Substitutions in an antibody Fv modelled against HicB

A phenylalanine on a strand of HicB, from an unclassified Smithella, offers an aromatic surface in the middle of a largely acidic site. Nearby lie a loop of consecutive aspartates, a strand bearing a serine and a glutamate, and the side of a helix. The binder is an antibody Fv, with residues numbered sequentially along each chain. All structures and binding effects described here are predicted by computation, and none has been measured in the laboratory.

The target sequence, which may be one domain of the protein, is: MKKDMMEYKGYFGSAHYSDDDQVFFGKLEYISDLVSYEGVDVKSLQKAFKESVDDYLTACEKTGKDPEKPFKGTFNIRIDPDLHKKLVETATDQGITLNAYIKDVLRQAVISDHV

The starting Fv is: VH: QVQLPESGPRLVKPSETLSLTCSVSGEPIMLSVDYWTWIRQHPGKGLEWIGNIKRTGSTSYSPSLKTRLTISIDTSKNQFYLRLNSATAADTAVYYCARDHRDVSDRSYQYVGMDVWGQGTTVTVSS VL: DIVMTQSPLSLPVTPGEPASISCRSSQSLVASSGTNRLDWYLQKPGQSPQLLIYLASNRASGVPDRFSGSGSGTYFTLKISRVEAEDVGVYYCMQSTQYPHTFGQGTKVEIK

In silico complex, binder last:
């Protein structure tokens, strides 16, 4: 996750600059829906970002669409069959679900970078 | 898909205000960085850029019309408006609204231009 | 104001033949990014204008590849490699490098 993103109501927003149009701009990141905003300075860009999040949620409500959320905690991966089998066997040997075992492994991999 | 129907009175008396509405469908103005644009075309003539507005209310106007011109926006209604005061016969034209598009999906402010136009509405200024 | 001058103003064509329209600007159209904010529009009879080419050379979505644009600075060209009957109408160049945005006079393309 980038350190310099704006954050509001669980959404993340990027910030970039366009010299041709003399504007700072960005979009909501980590979702597939396109929600964009712009400003002429830091304060107006931050305001536009927050308004865009609120407007996105309002637009979803009016159309009956569930708004996308970043980082739902669910994602798909494709792995080799031999690795898949080994993960299942290892989880079974430990008496836990495959999902629980994978969560532990991924947590250790991420946390180990800080210790 | 994005559509931009124009609406408003088709006959305007001289000295009165010409008022038009562009209703935007298929794209929420409040989620977009696009420029919302008015263009007109006099009978038998070419295209003339009138001005534009962004969802923030920031406007740019043609200098020849600036003193009589107001472009405004209502993001809650997904509409933007043209008001041209002190109308004369010289304001008789077909009026178009258009989306002047900037594509930000690739984390750049990619210029595209006026990629969606309304069908146009004819306004006649006559006593 | 940047003046846009098109040539020719009237262009009778034979279907299947190539066609070319030029557009000159009174000032350079190069933006700070190095792109040229010169667009081409087609207005078919009885229709609204439609975008053909943006930034001098990029075809808009759905525009056939027989249309191409080229040029930079102050001189730009729209070419149709093989004209079809549906290509009739008035072609406009437009600059959006500075306000006010300005159009050329138009080039009427018609079947002879």
């Amino acid at each position: 996750m980038k350190k310099d993103m704006m954050e509001y109501k669980g959404y993340f927003g990027s910030a970039h600059y366009s010299d041709d149009d003399q504007v700072f701009f960005g979009k909501l990141e980590y979702i597939s829906d396109l929600v964009s905003y712009e400003g002429v300075d830091v304060k107006s860009l931050q305001k536009a970002f927050k308004e865009s999040v609120d407007d996105y949620l309002t637009a979803c409500e009016k159309t009956g669409k569930d708004p996308e959320k970043p980082f739902k905690g669910t994602f798909n991966i494709r792995i080799d069959p031999d690795l898949h089998k080994k993960l299942v066997e290892t989880a079974t040997d430990q008496g836990i679900t495959l999902n629980a075992y994978i969560k532990d492994v991924l947590r250790q991999a991420v946390i180990s970078d800080h210790v | 898909q994005v559509q931009l129907p124009e609406s408003g009175p088709r006959l305007v008396k001289p000295s009165e205000t010409l008022s038009l509405t562009c209703s935007v469908s298929g794209e929420p103005i409040m989620l977009s960085v696009d420029y919302w644009t008015w263009i007109r075309q006099h009978p038998g003539k070419g295209l003339e850029w009138i001005g534009n507005i962004k969802r923030t209310g920031s406007t740019s106007y043609s200098p020849s019309l600036k003193t009589r011109l107001t472009i405004s926006i209502d993001t809650s209604k997904n509409q933007f408006y043209l008001r041209l005061n002190s109308a004369t016969a010289a304001d008789t034209a077909v009026y178009y609204c258009a989306r002047d598009h900037r594509d930000v999906s690739d984390r750049s402010y990619q210029y595209v231009g006026m990629d969606v136009w309304g069908q146009g509405t004819t306004v006649t200024v006559s006593s | 104001d940047i003046v846009m001058t098109q040539s020719p103003l009237s262009l009778p064509v034979t279907p299947g033949e190539p066609a070319s329209i030029s557009c000159r600007s009174s000032q350079s159209l190069v933006a700070s990014s190095g792109t040229n904010r010169l667009d081409w529009y087609l207005q078919k009879p009885g229709q609204s204008p439609q975008l053909l080419i943006y930034l001098a050379s990029n075809r808009a979505s759905g525009v056939p590849d027989r249309f191409s644009g080229s040029g930079s600075g102050t001189y730009f060209t729209l070419k149709i490699s093989r004209v079809e009957a549906e290509d009739v109408g008035v072609y406009y160049c437009m600059q959006s490098t500075q306000y006010p945005h300005t159009f050329g006079q138009g080039t009427k393309v018609e079947i002879k």

In the starting model, heavy Val104 and Tyr109 of CDR-H3 cover that phenylalanine, target Phe25. Heavy Met30, Leu31 and Val33 of CDR-H1 lie across the target's helix and its Ser36 strand, and heavy Lys54 pairs with target Glu38. Light Ser32, Ser33 and Arg37, together with heavy Arg102, engage the target's Asp19 to Asp21 loop. Each mutant is made from, and compared with, the best design so far, called the baseline.

Heavy p.Tyr109Arg is predicted to be neutral. In CDR-H3, the tyrosine lies against target Ser18, Asp21, Val23 and Phe25 and hydrogen bonds to Glu38. Arginine retains the packing with Asp21 and Phe25 and forms salt bridges with Asp21 and Glu38. Charge pairing probably compensates for the smaller area covered. The starting design remains the baseline.

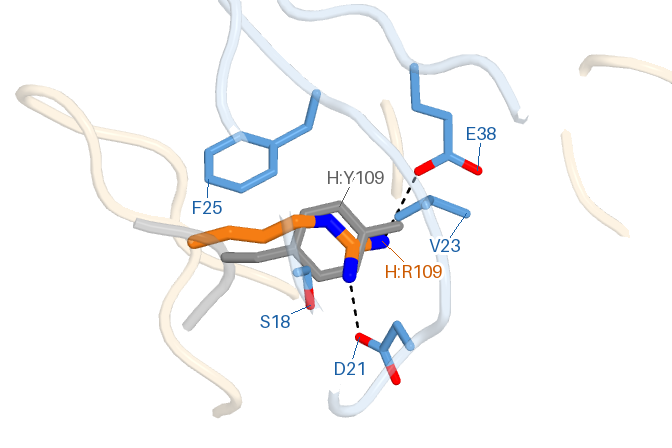
Heavy p.Tyr109Arg, with the old side chain in gray, the new one in orange and target Ser18, Asp21, Val23, Phe25 and Glu38 in blue. In every panel, a dashed line is a polar contact in that particular model; some don't hold up in repeat predictions, and the text doesn't count them.

Heavy p.Ser105Thr leaves predicted binding essentially unchanged. Either side chain only grazes target Lys27, so the added methyl group of threonine has little to act on, and it is not kept.

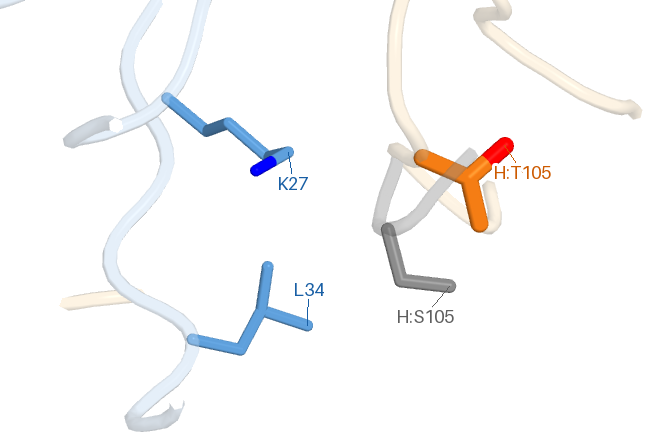
Heavy p.Ser105Thr beside target Lys27 and Leu34.

The mutant heavy p.Arg55Val is neither a better nor a poorer predicted binder. This CDR-H2 arginine hydrogen bonds to target Ser52 and the backbone of Ser36, whereas valine makes no lasting contact. Elsewhere, heavy Arg107 gains packing with target Glu29 and heavy Val104 leaves Ser36. The arginine's bonds appear to bring little net benefit, but the baseline stands.

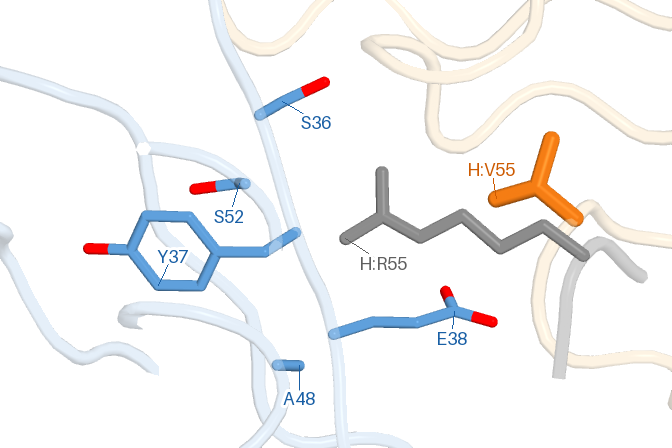
Heavy p.Arg55Val with target Ser36, Tyr37, Glu38 and Ser52.

Heavy p.Val33Ile/p.Ser105Glu is predicted to diminish binding and is discarded. Isoleucine covers the same target residues as valine, Ser36, Tyr37 and Glu38, and the glutamate gives up serine's marginal contact with Lys27. Heavy Leu31, however, loses its hydrogen bonding to Ser36, including the link between the backbones. The bulkier isoleucine may lift CDR-H1 off the strand, although an added negative charge near an acidic surface could also contribute.

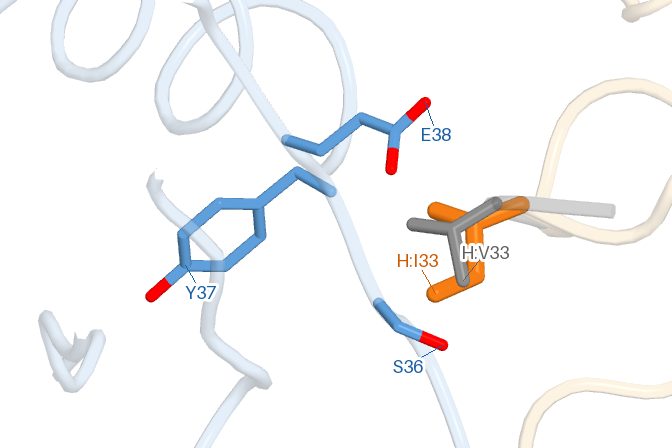
Heavy p.Val33Ile against target Ser36, Tyr37 and Glu38.

For heavy p.Val104Ile/p.Ser108Arg, the predicted effect is neutral. Isoleucine preserves valine's packing on target Phe25 and Ser36 and extends to Lys27, while the arginine, like the serine before it, merely brushes Phe25. There seems to be room for both larger side chains without any reward, and neither is retained.

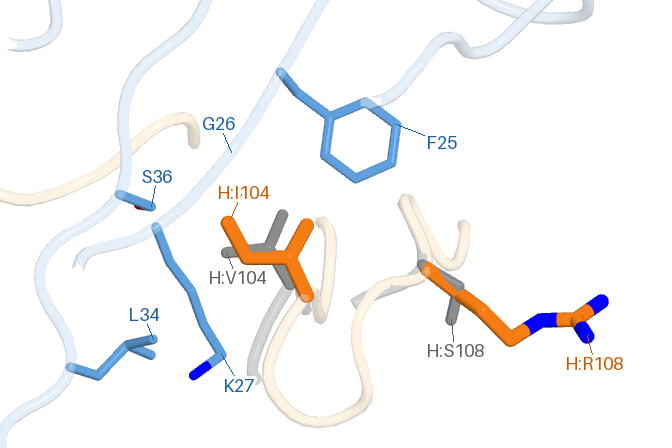
Heavy p.Val104Ile/p.Ser108Arg near target Phe25, Lys27 and Ser36.

Heavy p.Ser108Trp/light p.Thr35Tyr gives a poorer predicted binder and is set aside. The original residues sit at the margins of target Phe25 and Asp20, respectively. The mutant cannot be placed reliably on the target, so its contacts offer no explanation. Large rings may crowd these margins, but the effect cannot be assigned to either one.

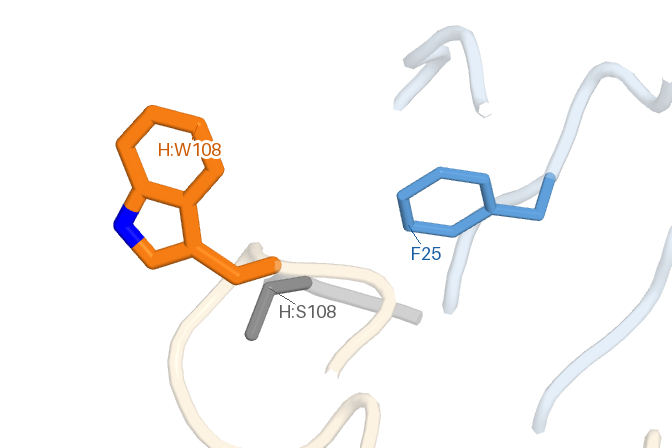
Heavy p.Ser108Trp next to target Phe25.

Heavy p.Arg55Thr/p.Tyr109Leu makes no appreciable difference to predicted binding. Threonine forfeits the arginine's bonds to target Ser36 and Ser52. Leucine still meets Ser18, Asp21 and Phe25, but lacks the tyrosine's contacts with Val23 and Glu38, while heavy Arg102 adds packing on Asp21. Covering Phe25 with an aliphatic side chain thus seems adequate here. The baseline is unchanged.

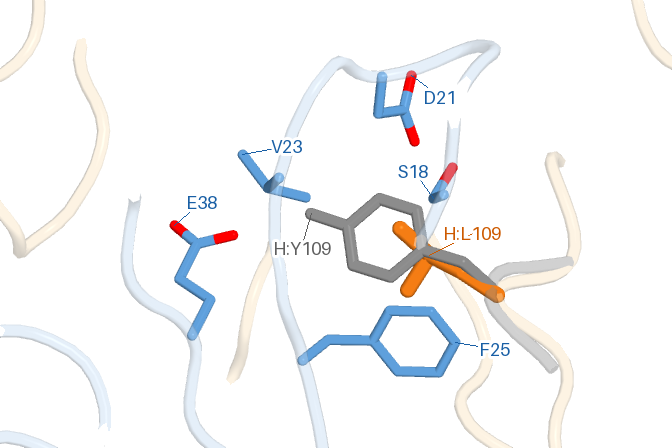
Heavy p.Tyr109Leu among target Ser18, Asp21, Val23, Phe25 and Glu38.

Heavy p.Arg55Lys is predicted to boost binding. Lysine keeps the hydrogen bond to the backbone of target Ser36 and drops the one to Ser52. Heavy Arg107 gains packing with Glu29 and heavy Val104 leaves Ser36, but the same shifts occur in the neutral valine mutant and cannot by themselves explain the gain. Lysine may supply the charge and backbone bond that valine and threonine lack, while fitting more easily than arginine's broad guanidinium group. This mutant becomes the baseline.

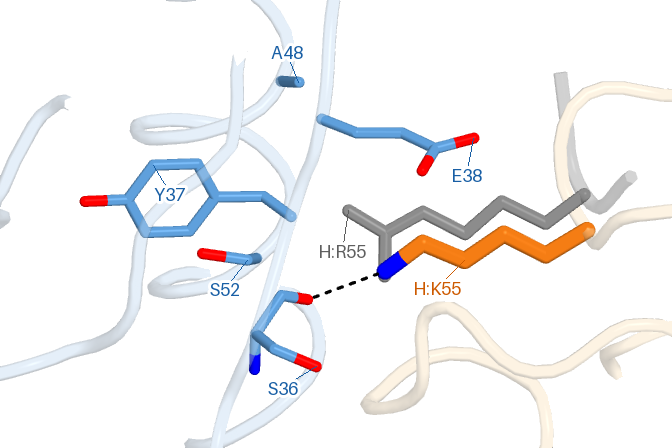
Heavy p.Arg55Lys with target Ser36, Tyr37, Glu38 and Ser52.

Light p.Arg37His is predicted to be deleterious. In the new baseline, this CDR-L1 arginine forms salt bridges with target Asp20 and Asp21, whereas the shorter, mostly uncharged histidine hardly reaches Asp20. Heavy Tyr35 also loses a hydrogen bond to Asp21, and heavy Arg107 parts from Glu29. A new bond from light Thr35 to Asp20 and restored packing of heavy Val104 on Ser36 evidently do not compensate. The acidic loop appears to need a long cation here, and arginine stays.

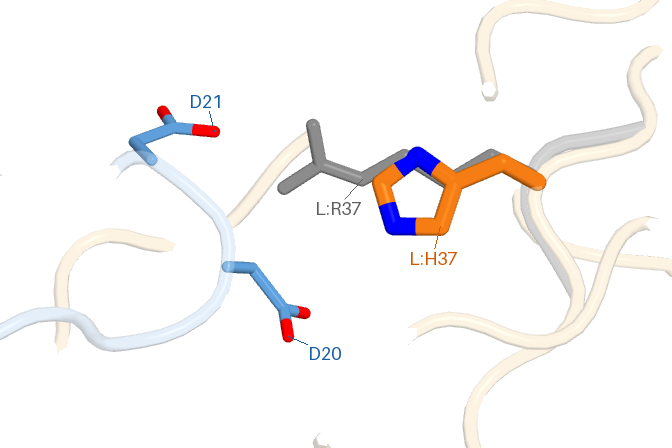
Light p.Arg37His facing target Asp20 and Asp21.

With heavy p.Lys54Arg, predicted binding holds level. The CDR-H2 lysine both packs against target Glu38 and forms a salt bridge with it, and arginine retains only the bridge. Light Ala31 and heavy Val104 pick up packing, while heavy Arg107 loses some. Either cation seems able to serve Glu38, and the baseline keeps lysine.

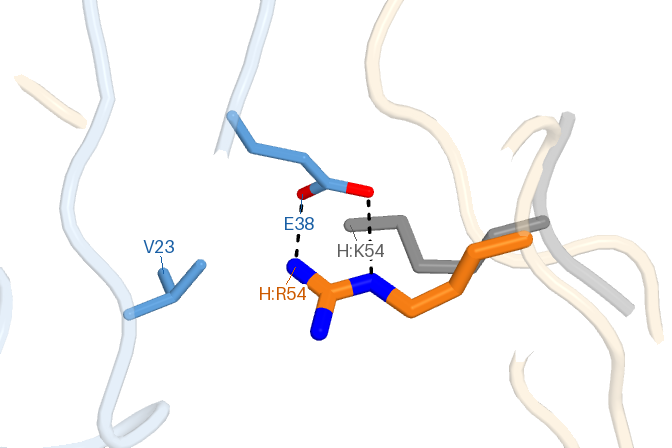
Heavy p.Lys54Arg near target Val23 and Glu38.

Heavy p.Pro28Tyr/p.Tyr109Phe yields a better predicted binder. Proline at this CDR-H1 position has no persistent contact, but tyrosine reaches Ala59 on the target's helix. Phenylalanine at 109 retains the packing on Ser18, Asp21, Val23 and Phe25, giving up only the hydrogen bond to Glu38, against which heavy Thr56 now rests. The added helix contact is a plausible source of the gain, though neither substitution is tested alone. Both enter the baseline.

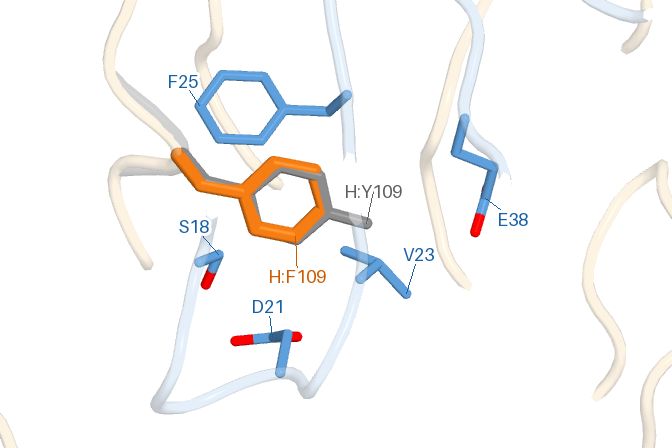
Heavy p.Tyr109Phe among target Ser18, Asp21, Val23, Phe25 and Glu38.

Heavy p.Lys54Gly is predicted to diminish binding and is not adopted. Without a side chain, the position loses its packing and salt bridge with target Glu38. Heavy Tyr35 switches its hydrogen bond from Asp21 to Glu38, heavy Tyr28 leaves Ala59, and heavy Leu31 loses some bonding to Ser36, although heavy Val104 packs more widely. Read alongside the neutral arginine mutant, this suggests that a long, positive side chain is what position 54 requires.

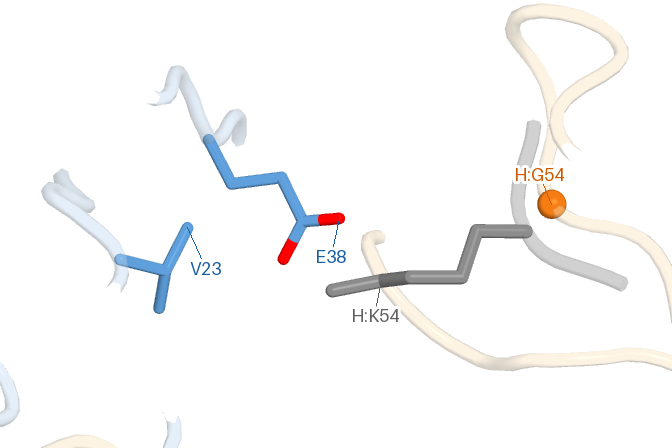
Heavy p.Lys54Gly near target Val23 and Glu38.

Heavy p.Phe109Lys/light p.Arg37Tyr is a poorer predicted binder than the baseline, which is retained. The lysine forms salt bridges with target Asp21 and Glu38 but abandons Ser18 and Val23, much as arginine does at 109. The light tyrosine packs and hydrogen bonds with Asp20 in place of the salt bridges to Asp20 and Asp21, and heavy Tyr35 again lets go of Asp21. Since a cation at heavy 109 is tolerated earlier and removing light Arg37 is not, the light substitution is the likelier cause, though the pair is not separated.

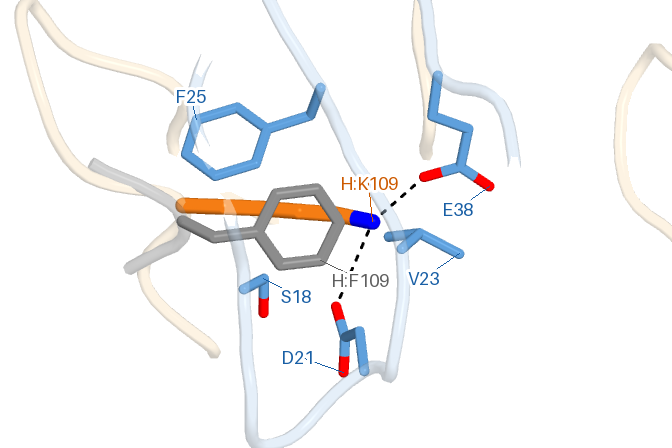
Heavy p.Phe109Lys among target Ser18, Asp21, Val23, Phe25 and Glu38.

Heavy p.Lys55His/light p.Ser33Leu is predicted to be strongly deleterious and is rejected. It replaces the lysine that bonds to the backbone of target Ser36, and a serine that bonds to Asp20 through both backbone and hydroxyl. No dependable arrangement of the complex emerges, so the new contacts are unknown. Leucine would put a nonpolar group against a carboxylate, which may matter more given the earlier tolerance at heavy 55, but histidine could share responsibility.

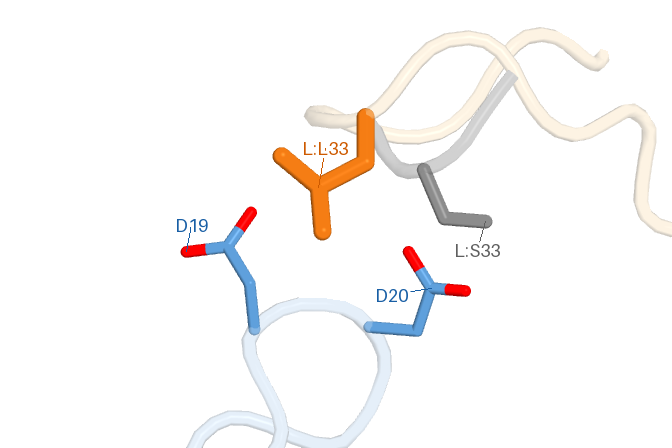
Light p.Ser33Leu beside target Asp19 and Asp20.

Heavy p.Tyr28Phe/p.Arg107Glu is predicted to be neutral. Phenylalanine extends the helix contact from target Ala59 to Thr63. At 107, in CDR-H3, glutamate keeps the packing on His16 and exchanges arginine's contacts with Glu29 for a salt bridge with Lys3, while heavy Val104 gains Lys27 and Ser36. This edge of the target offers partners of either charge, which may accommodate the reversal, though opposing effects could also cancel. The pair is not carried forward.

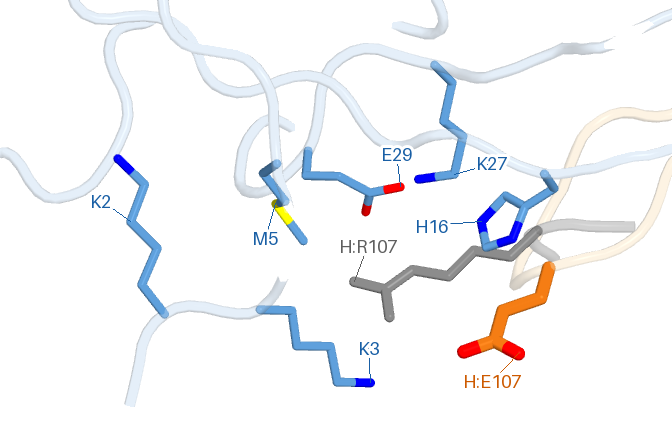
Heavy p.Arg107Glu near target Lys2, Lys3, His16 and Glu29.

Heavy p.Tyr28Phe/p.Ser32Gly is predicted to be beneficial and becomes the baseline. Phenylalanine again lies on target Ala59 and Thr63, and heavy Met30 gains Thr58. Glycine, like serine, only skims Ser36. Heavy Leu31 and Val33 shed some hydrogen bonding to Ser36, although the link between the Leu31 and Ser36 backbones survives, and heavy Thr56 leaves Glu38. Glycine's flexibility may let CDR-H1 settle against the helix, but its effect is not isolated from that of the phenylalanine.

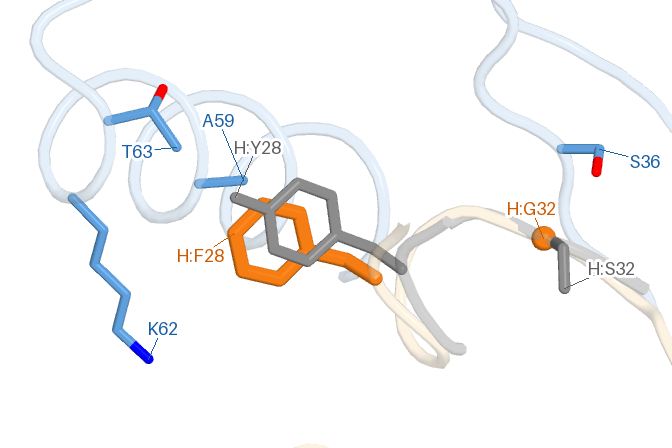
Heavy p.Tyr28Phe/p.Ser32Gly with target Ser36, Ala59, Lys62 and Thr63.

Predicted binding is diminished by heavy p.Phe28Tyr/p.Arg107Pro, and the baseline stands. Tyrosine keeps target Ala59 but loses Thr63, and heavy Met30 withdraws from Thr58. Proline removes a positive charge from the vicinity of target Lys2, yet scarcely contacts His16, on which both arginine and glutamate pack. Reduced packing at either end of the site, or a constrained CDR-H3 backbone, could outweigh the small gains made by heavy Tyr35 and light Ala31 on the acidic loop.

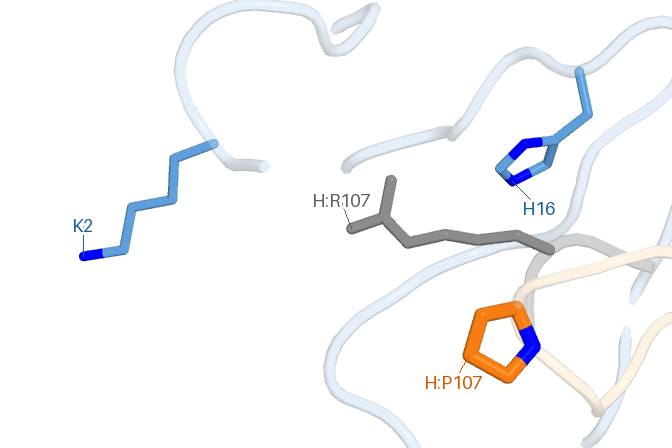
Heavy p.Arg107Pro near target Lys2 and His16.

The best design overall carries heavy p.Pro28Phe/p.Ser32Gly/p.Arg55Lys/p.Tyr109Phe and an unaltered light chain. It is a far better predicted binder than the starting Fv, although its interface is modelled with only moderate confidence.

Its sequence is: VH: QVQLPESGPRLVKPSETLSLTCSVSGEFIMLGVDYWTWIRQHPGKGLEWIGNIKKTGSTSYSPSLKTRLTISIDTSKNQFYLRLNSATAADTAVYYCARDHRDVSDRSFQYVGMDVWGQGTTVTVSS VL: DIVMTQSPLSLPVTPGEPASISCRSSQSLVASSGTNRLDWYLQKPGQSPQLLIYLASNRASGVPDRFSGSGSGTYFTLKISRVEAEDVGVYYCMQSTQYPHTFGQGTKVEIK

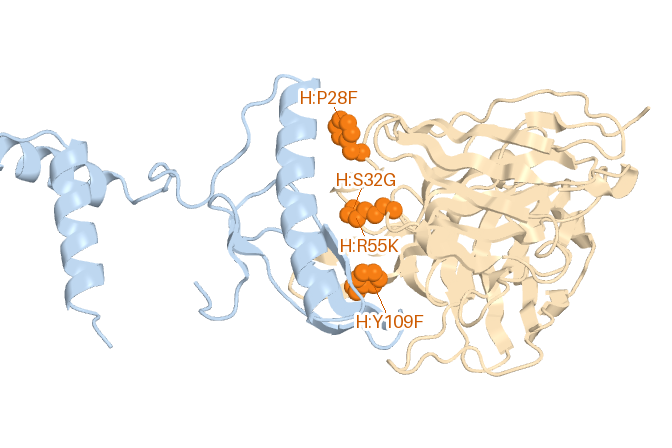
The final complex, with the target in pale blue, the binder in pale orange and the side chains that differ from the start as orange spheres.

Against HicB, the predictions favor positive and polar groups at the acidic residues, with nonpolar packing on the strands and helix. The target's Asp19 to Asp21 loop is served by light Arg37 and the small hydrogen bonding side chains of light Ser32 and Ser33, supported by heavy Tyr35 and Arg102. Target Glu38 calls for lysine or arginine at heavy 54, and lysine is preferred at heavy 55, beside the Ser36 backbone. Heavy Leu31 and Val33 hold CDR-H1 along that strand, while phenylalanine at heavy 28, accompanied by Met30 and Gly32, covers the helix. Target Phe25 takes a branched aliphatic residue at heavy 104 and a sizeable side chain at 109, where phenylalanine is retained but an aromatic ring does not appear essential.

The predictions most directly disfavor removing the cation at heavy 54 or light 37. Evidence from paired substitutions also cautions against leucine at light 33, large rings at heavy 108 and light 35, extra bulk at heavy 33 together with an acid at 105, and proline at heavy 107.